# Reading a minibinder interface, swap by swap

The surface our binder covers is a patch of greasy and aromatic side chains, edged with charges and formed by short helices, strands and loops. It belongs to a YDG domain-containing protein from Selaginella moellendorffii.

Target sequence: MWLNRVKYFGHVPGVEVGDVFHFRVELCIVGLHGHIQGGISWIGGDDNKWGEPVANSIVLSGGYEDDDSGERFVYHGAGGNHQNTARPGCYAQDQSLDRGNLALANAFLFQVPIRVIRGIESGFKKKSYRYDGLFRVTRYWDEVDGDGWTVYKFLVERKGMSFDKNEVAKNLRKYRTS

Starting binder sequence: MSLRERLDEVYYELEKIVGPEEFRKIRKYMEKIANFIESNGKDAEDLLDVFLEELDEFLEDQKEEYEKKKKKNQ

Co-folded model of the target and the binder:
Amino acid sequence: MWLNRVKYFGHVPGVEVGDVFHFRVELCIVGLHGHIQGGISWIGGDDNKWGEPVANSIVLSGGYEDDDSGERFVYHGAGGNHQNTARPGCYAQDQSLDRGNLALANAFLFQVPIRVIRGIESGFKKKSYRYDGLFRVTRYWDEVDGDGWTVYKFLVERKGMSFDKNEVAKNLRKYRTS
Amino acid sequence: MSLRERLDEVYYELEKIVGPEEFRKIRKYMEKIANFIESNGKDAEDLLDVFLEELDEFLEDQKEEYEKKKKKNQ
């Protein structure tokens, strides 16, 4: 029945952009997001054509802050915090380019669209989730935060077709030597 | 505690604070999710703890809204 454990890149059949889900578990149930509590979901290398983990959806808790009405934003990498959240300034160790962070980097490298689900307030529930459609990772980088910890950041854009080809070449070299 | 035992507790408290008409809508929605978990066995077992936690959060949010409404009507 919720048989839609079939792993999808792109849209999920039967789910439309703008659809609202009131419980996080529903995202897993319909197949929009395969990670029960984590913000990054991916398809493992054994299950895709690239042979590497590749992200296919992300969940943004809460709203977003950008000047493009949600058309582009910086997504913070997973790990490195006390509660395994991607909240800025809450880090207690380095983030690593593995698991979800690697999967997002590969989504950039292979230019694979990712589903974006945003946390919203609805009339039904204080914290609900809206499917906002397909985006692409157009850039990622690492930074050192105020406490000296390495953190990863991913620029996510709805258009997704414009990207710096020099940055792609640089990231391919990093991937091949790691 | 089983999923049904926790749901019954949540339902009992929710009906008191949201009233029967809104409760009927909420229950119908929660039953859909509960039925999925129960009918899919171990394929859905890992969703149980997250759903139970979400139920607790939802109930607390509804209690807060109820208290706000009471204060405004005073």

The 74-residue binder lays its second and third helices across target Phe23, Val25, Ile29 and Ile36, and reaches the target loop carrying Phe124 and Lys125. Every structure and outcome here is computed, not measured. Each design is compared with the template, meaning the best binder so far.

## K25E, I26A and D43L

What happens when K25E, I26A and D43L arrive together?

Prediction: The modelled interaction gets stronger. Binder Asp43 has no steady partner, whereas Leu43 lies against target Met1, plausibly a better match for that greasy side chain. Binder Ala26 still meets target Phe124, as isoleucine does, and binder position 25 stays out of contact. No single swap can take the credit, and all three enter the template.

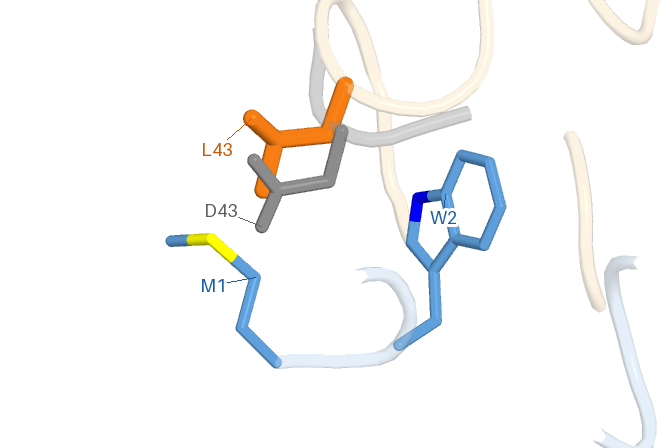
D43L beside target Met1 and Trp2, with the old side chain gray, the new one orange and target residues blue. Dashes in these pictures mark polar contacts in a single prediction; the description keeps to bonds found in a majority of the models.

## F58L

How does F58L, in the third helix, compare?

Prediction: It scores above the template and replaces it. Like phenylalanine, binder Leu58 rests on target Phe124 and Lys125, but binder Glu54 and Glu57 now form salt bridges with that lysine. The smaller hydrophobic side chain may let these opposite charges approach.

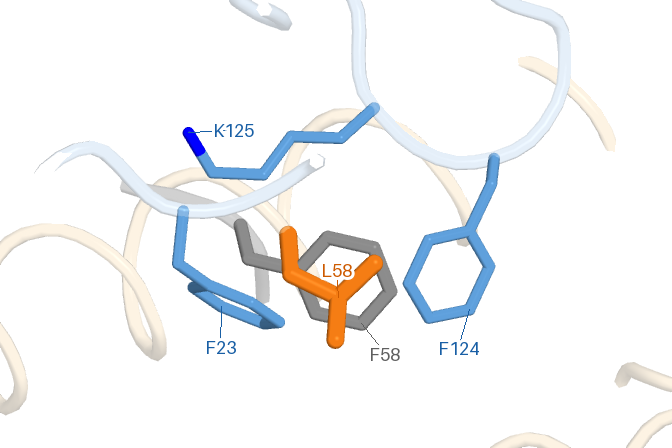
F58L with target Phe23, Phe124 and Lys125.

## N40A

What does N40A do in the second helix?

Prediction: The design scores far below the template. Binder Asn40 only grazes target Trp2, yet with alanine no reliable binding arrangement emerges. So faint a contact does not explain the loss.

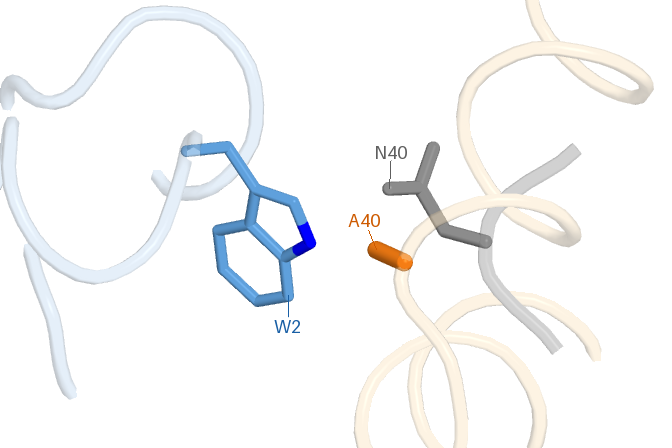
N40A near target Trp2, with the variant laid onto the template's pose.

## Y29V

And Y29V, in the same helix?

Prediction: The modelled interaction gets much weaker. Binder Tyr29 nestles against target His22, Phe23, Glu26 and Phe124, hydrogen-bonding to Glu26 and the His22 backbone. Valine has neither the reach nor the hydroxyl, which probably explains why the binder shifts. Its Val29 lands on target Val20 and Phe21, while its Met30 and Ile33 leave target Phe23.

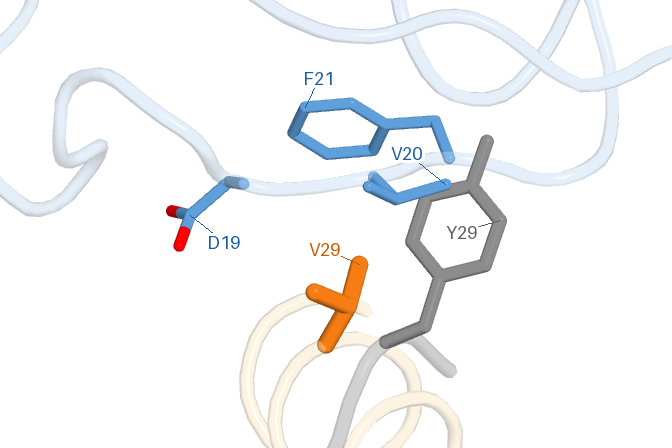
Y29V with target Asp19, Val20 and Phe21, the old binder laid onto the new pose.

## L43K, L47M and L55M

Where do L43K, L47M and L55M take the third helix?

Prediction: Far below the template. Binder Leu43 brushes target Trp2 and Leu3, but Lys43 finds no steady partner. Binder Met47 keeps leucine's contacts with target Trp2, Val25, Ile29 and Ile36 but loses Cys28, while binder position 55 stays on target Phe23. Hydrogen bonds to the target's His22 and Val25 backbone also disappear. A charge and more flexible side chains may suit this greasy patch poorly, though their effects cannot be separated.

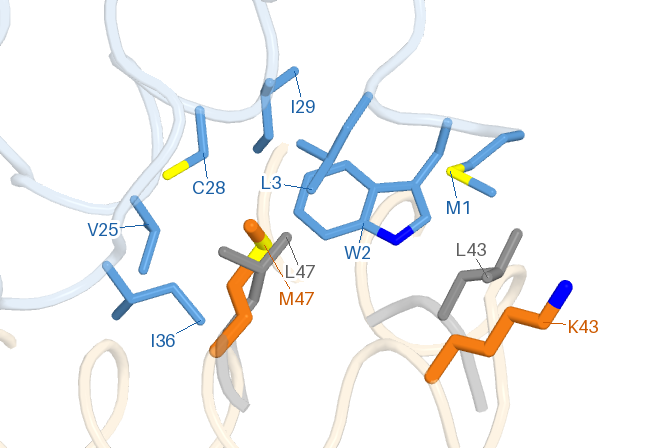
L47M and L43K among target Met1, Trp2, Leu3, Val25, Cys28, Ile29 and Ile36.

## Y29V, K32R and N40A

What follows from combining Y29V, K32R and N40A?

Prediction: A large drop in modelled strength. Binder Arg32 makes a salt bridge to target Glu26 that lysine does not. However, binder Val29 touches target His22 and Phe23 without tyrosine's hydrogen bonds, and binder Ala40 loses touch with target Trp2. The new charge pair does not rescue two swaps that each score poorly alone.

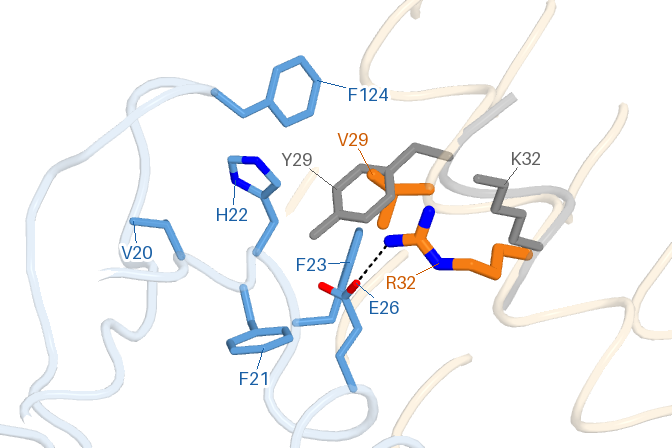
Y29V and K32R with target Val20, Phe21, His22, Phe23, Glu26 and Phe124.

## I33N, N40D and L58K

How do I33N, N40D and L58K fare as a set?

Prediction: They score far below the template, with no trustworthy placement on the target. In the template, binder Ile33 covers target Phe23 and Glu26, binder Asn40 skims target Trp2, and binder Leu58 meets target Phe124 and Lys125. Polar replacements could spoil that packing, and the new lysine might repel target Lys125, but no swap is isolated.

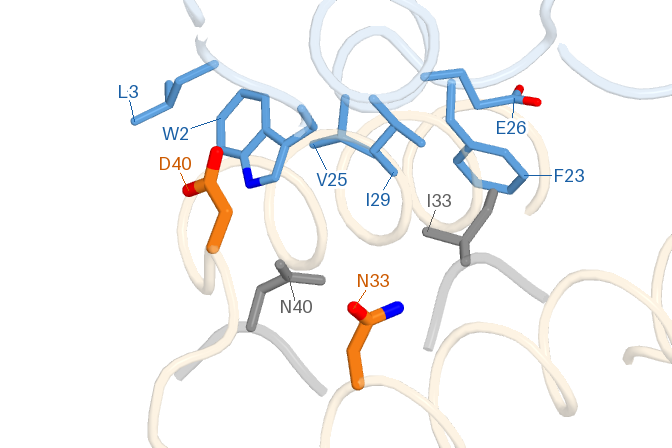
I33N and N40D near target Trp2, Leu3, Phe23, Val25, Glu26 and Ile29, with the variant laid onto the template's pose.

## M30I

What is the effect of M30I?

Prediction: The modelled interaction strengthens, and Ile30 joins the template. Both methionine and isoleucine at this binder position lean on target Phe23, so the contacts alone give no explanation. The stiffer, branched side chain may fit the ring more snugly.

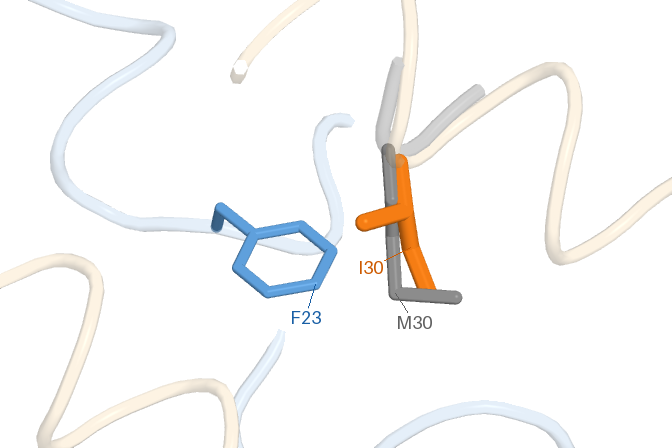
M30I beside target Phe23.

## E53M

What about E53M, in the third helix?

Prediction: It scores about level with the template, which stays. Binder Glu53 only just reaches target Gln37, and methionine makes no lasting contact. A hydrophobic side chain seems to offer little without a surface to cover.

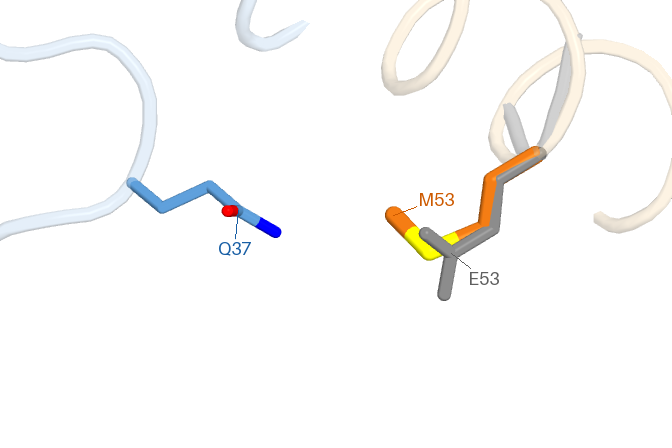
E53M near target Gln37.

## E22D

How does the second helix respond to E22D?

Prediction: The modelled interaction gets weaker. Neither acid holds a steady target contact. Farther away, binder Glu54 loses its packing on target Lys125, binder Glu57 its salt bridge to that lysine, and binder Asp61 its hydrogen bond to the target's Lys126 backbone. Aspartate generally suits helices less well than glutamate, so the effect may be indirect.

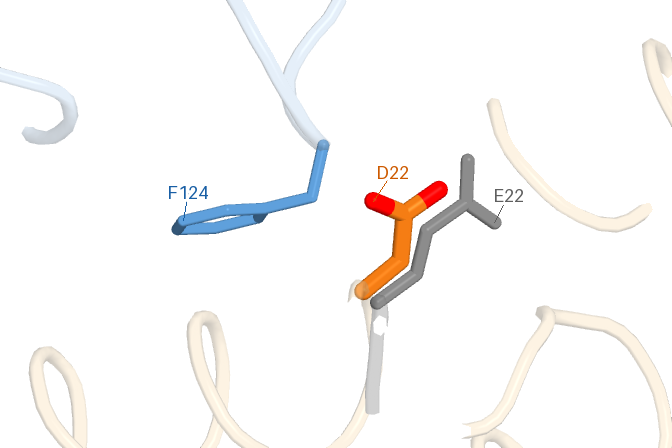
E22D near target Phe124, with the old binder laid onto the new pose.

## K72E

What does the charge reversal K72E bring?

Prediction: Essentially no change, so the template stands. Binder position 72 lies near the chain's end, and neither charge engages the target. Binder Asp46 loses contact with target Ile36, at little apparent cost.

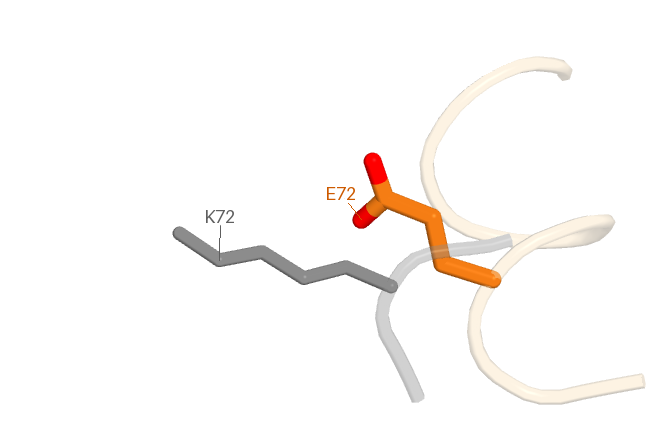
K72E, with no target residue close enough to be drawn.

## E22D, R24K and N40A

Where does the combination of E22D, R24K and N40A land?

Prediction: Far beneath the template. Binder Asp22 now grazes target Phe124, binder position 24 remains out of contact, and binder Ala40 lets go of target Trp2. Though unchanged, binder Tyr29 loses its hydrogen bonds to target His22 and Glu26. The result fits those of E22D and N40A alone, leaving R24K's part unknown.

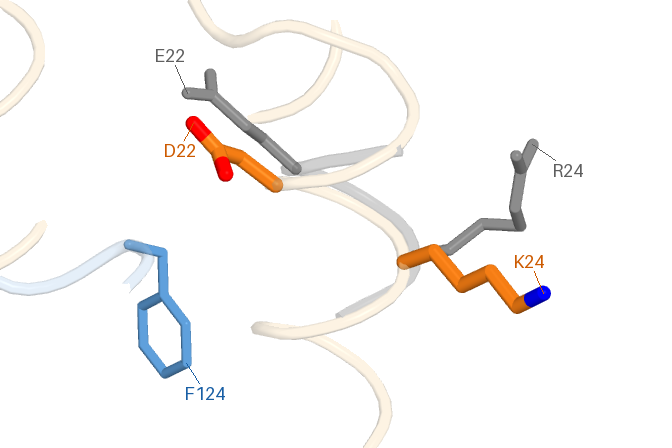
E22D and R24K near target Phe124, with the old binder laid onto the new pose.

## N40A

What does N40A do alone, now that the template carries Ile30?

Prediction: The modelled interaction again gets much weaker. This time binder Ala40 sits against target Trp2, which asparagine only skims. Yet binder Tyr29 loses its hydrogen bond to the target's His22 backbone, and binder Glu57 its salt bridge to target Lys127. Asparagine may help seat the helices, although its own contacts do not show how.

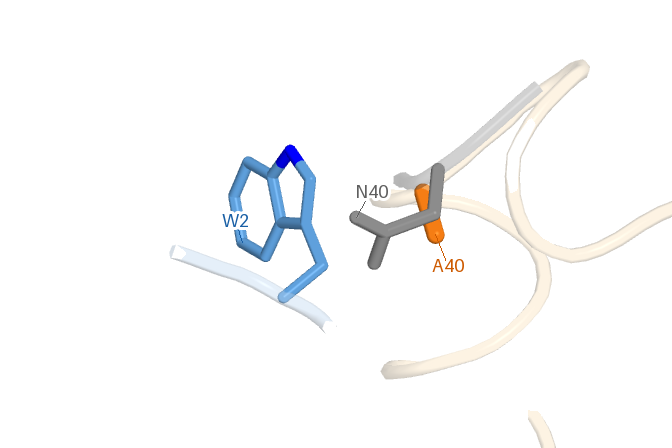
N40A beside target Trp2.

## E22D, Y29V and N40A

What comes of E22D, Y29V and N40A together?

Prediction: The design falls far below the template. The binder shifts, bringing its Asp22 onto target Phe124 and its Ala40 away from target Trp2. Binder Val29 meets target Phe23, giving up tyrosine's bonds to target His22 and Glu26, and binder Glu57 loses its salt bridge to target Lys125. The new contacts apparently cannot replace the old.

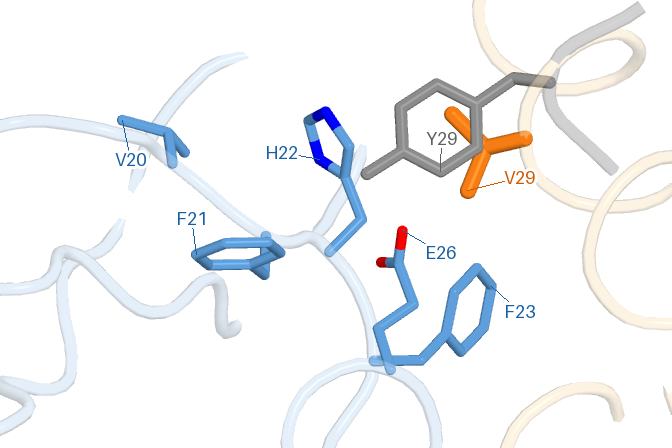
Y29V with target Val20, Phe21, His22, Phe23 and Glu26.

## F36Y, L47V and E54V

How does the interface take F36Y, L47V and E54V?

Prediction: The design scores far below the template, with no dependable bound arrangement. In the template, binder Phe36 and Leu47 share target Trp2 and Ile29, while binder Glu54 hydrogen-bonds to the backbone of target Arg24 and Val25 and pairs with target Lys125. Tyrosine adds a hydroxyl to a greasy site, Val47 has less reach, and Val54 cannot make those polar bonds. Any of these could contribute.

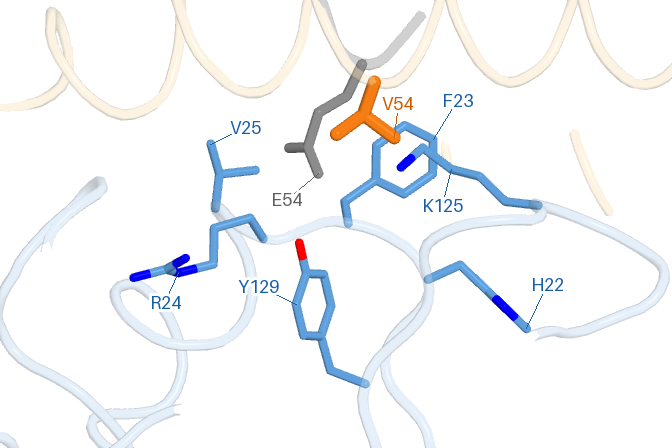
E54V with target His22, Phe23, Arg24, Val25, Lys125 and Tyr129, the variant laid onto the template's pose.

## What this target wants

The best design carries K25E, I26A, M30I, D43L and F58L. It scores far above the starting binder, with a confidently predicted interface.

Final binder sequence: MSLRERLDEVYYELEKIVGPEEFREARKYIEKIANFIESNGKLAEDLLDVFLEELDELLEDQKEEYEKKKKKNQ

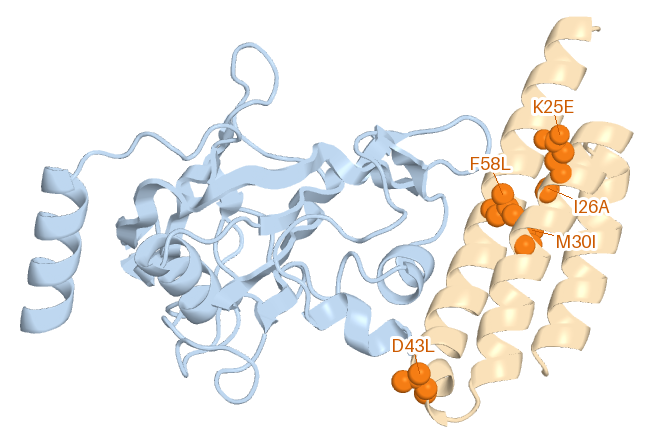
The final complex, with the target pale blue, the binder pale orange and side chains that differ from the start as orange spheres.

The predictions favor a hydrophobic face. Binder Ile30, Ile33, Phe51 and Leu55 surround target Phe23, and binder Phe36, Leu43, Leu47 and Val50 cover the patch formed by target Trp2, Val25, Ile29 and Ile36. On the binder, isoleucine is preferred to methionine at 30, and leucine to phenylalanine at 58, beside target Phe124.

They also favor well-placed polar groups: binder Tyr29 bonding to target His22 and Glu26, binder Glu54 to the target's Arg24 and Val25 backbone, and binder Glu54 and Glu57 pairing with target Lys125.

In the binder, the predictions argue against valine at 29, alanine at 40 and aspartate at 22, even though the latter two positions make little or no contact. Putting polar or charged residues on the hydrophobic face, or removing Glu54, also looks risky, but that evidence comes only from combined swaps.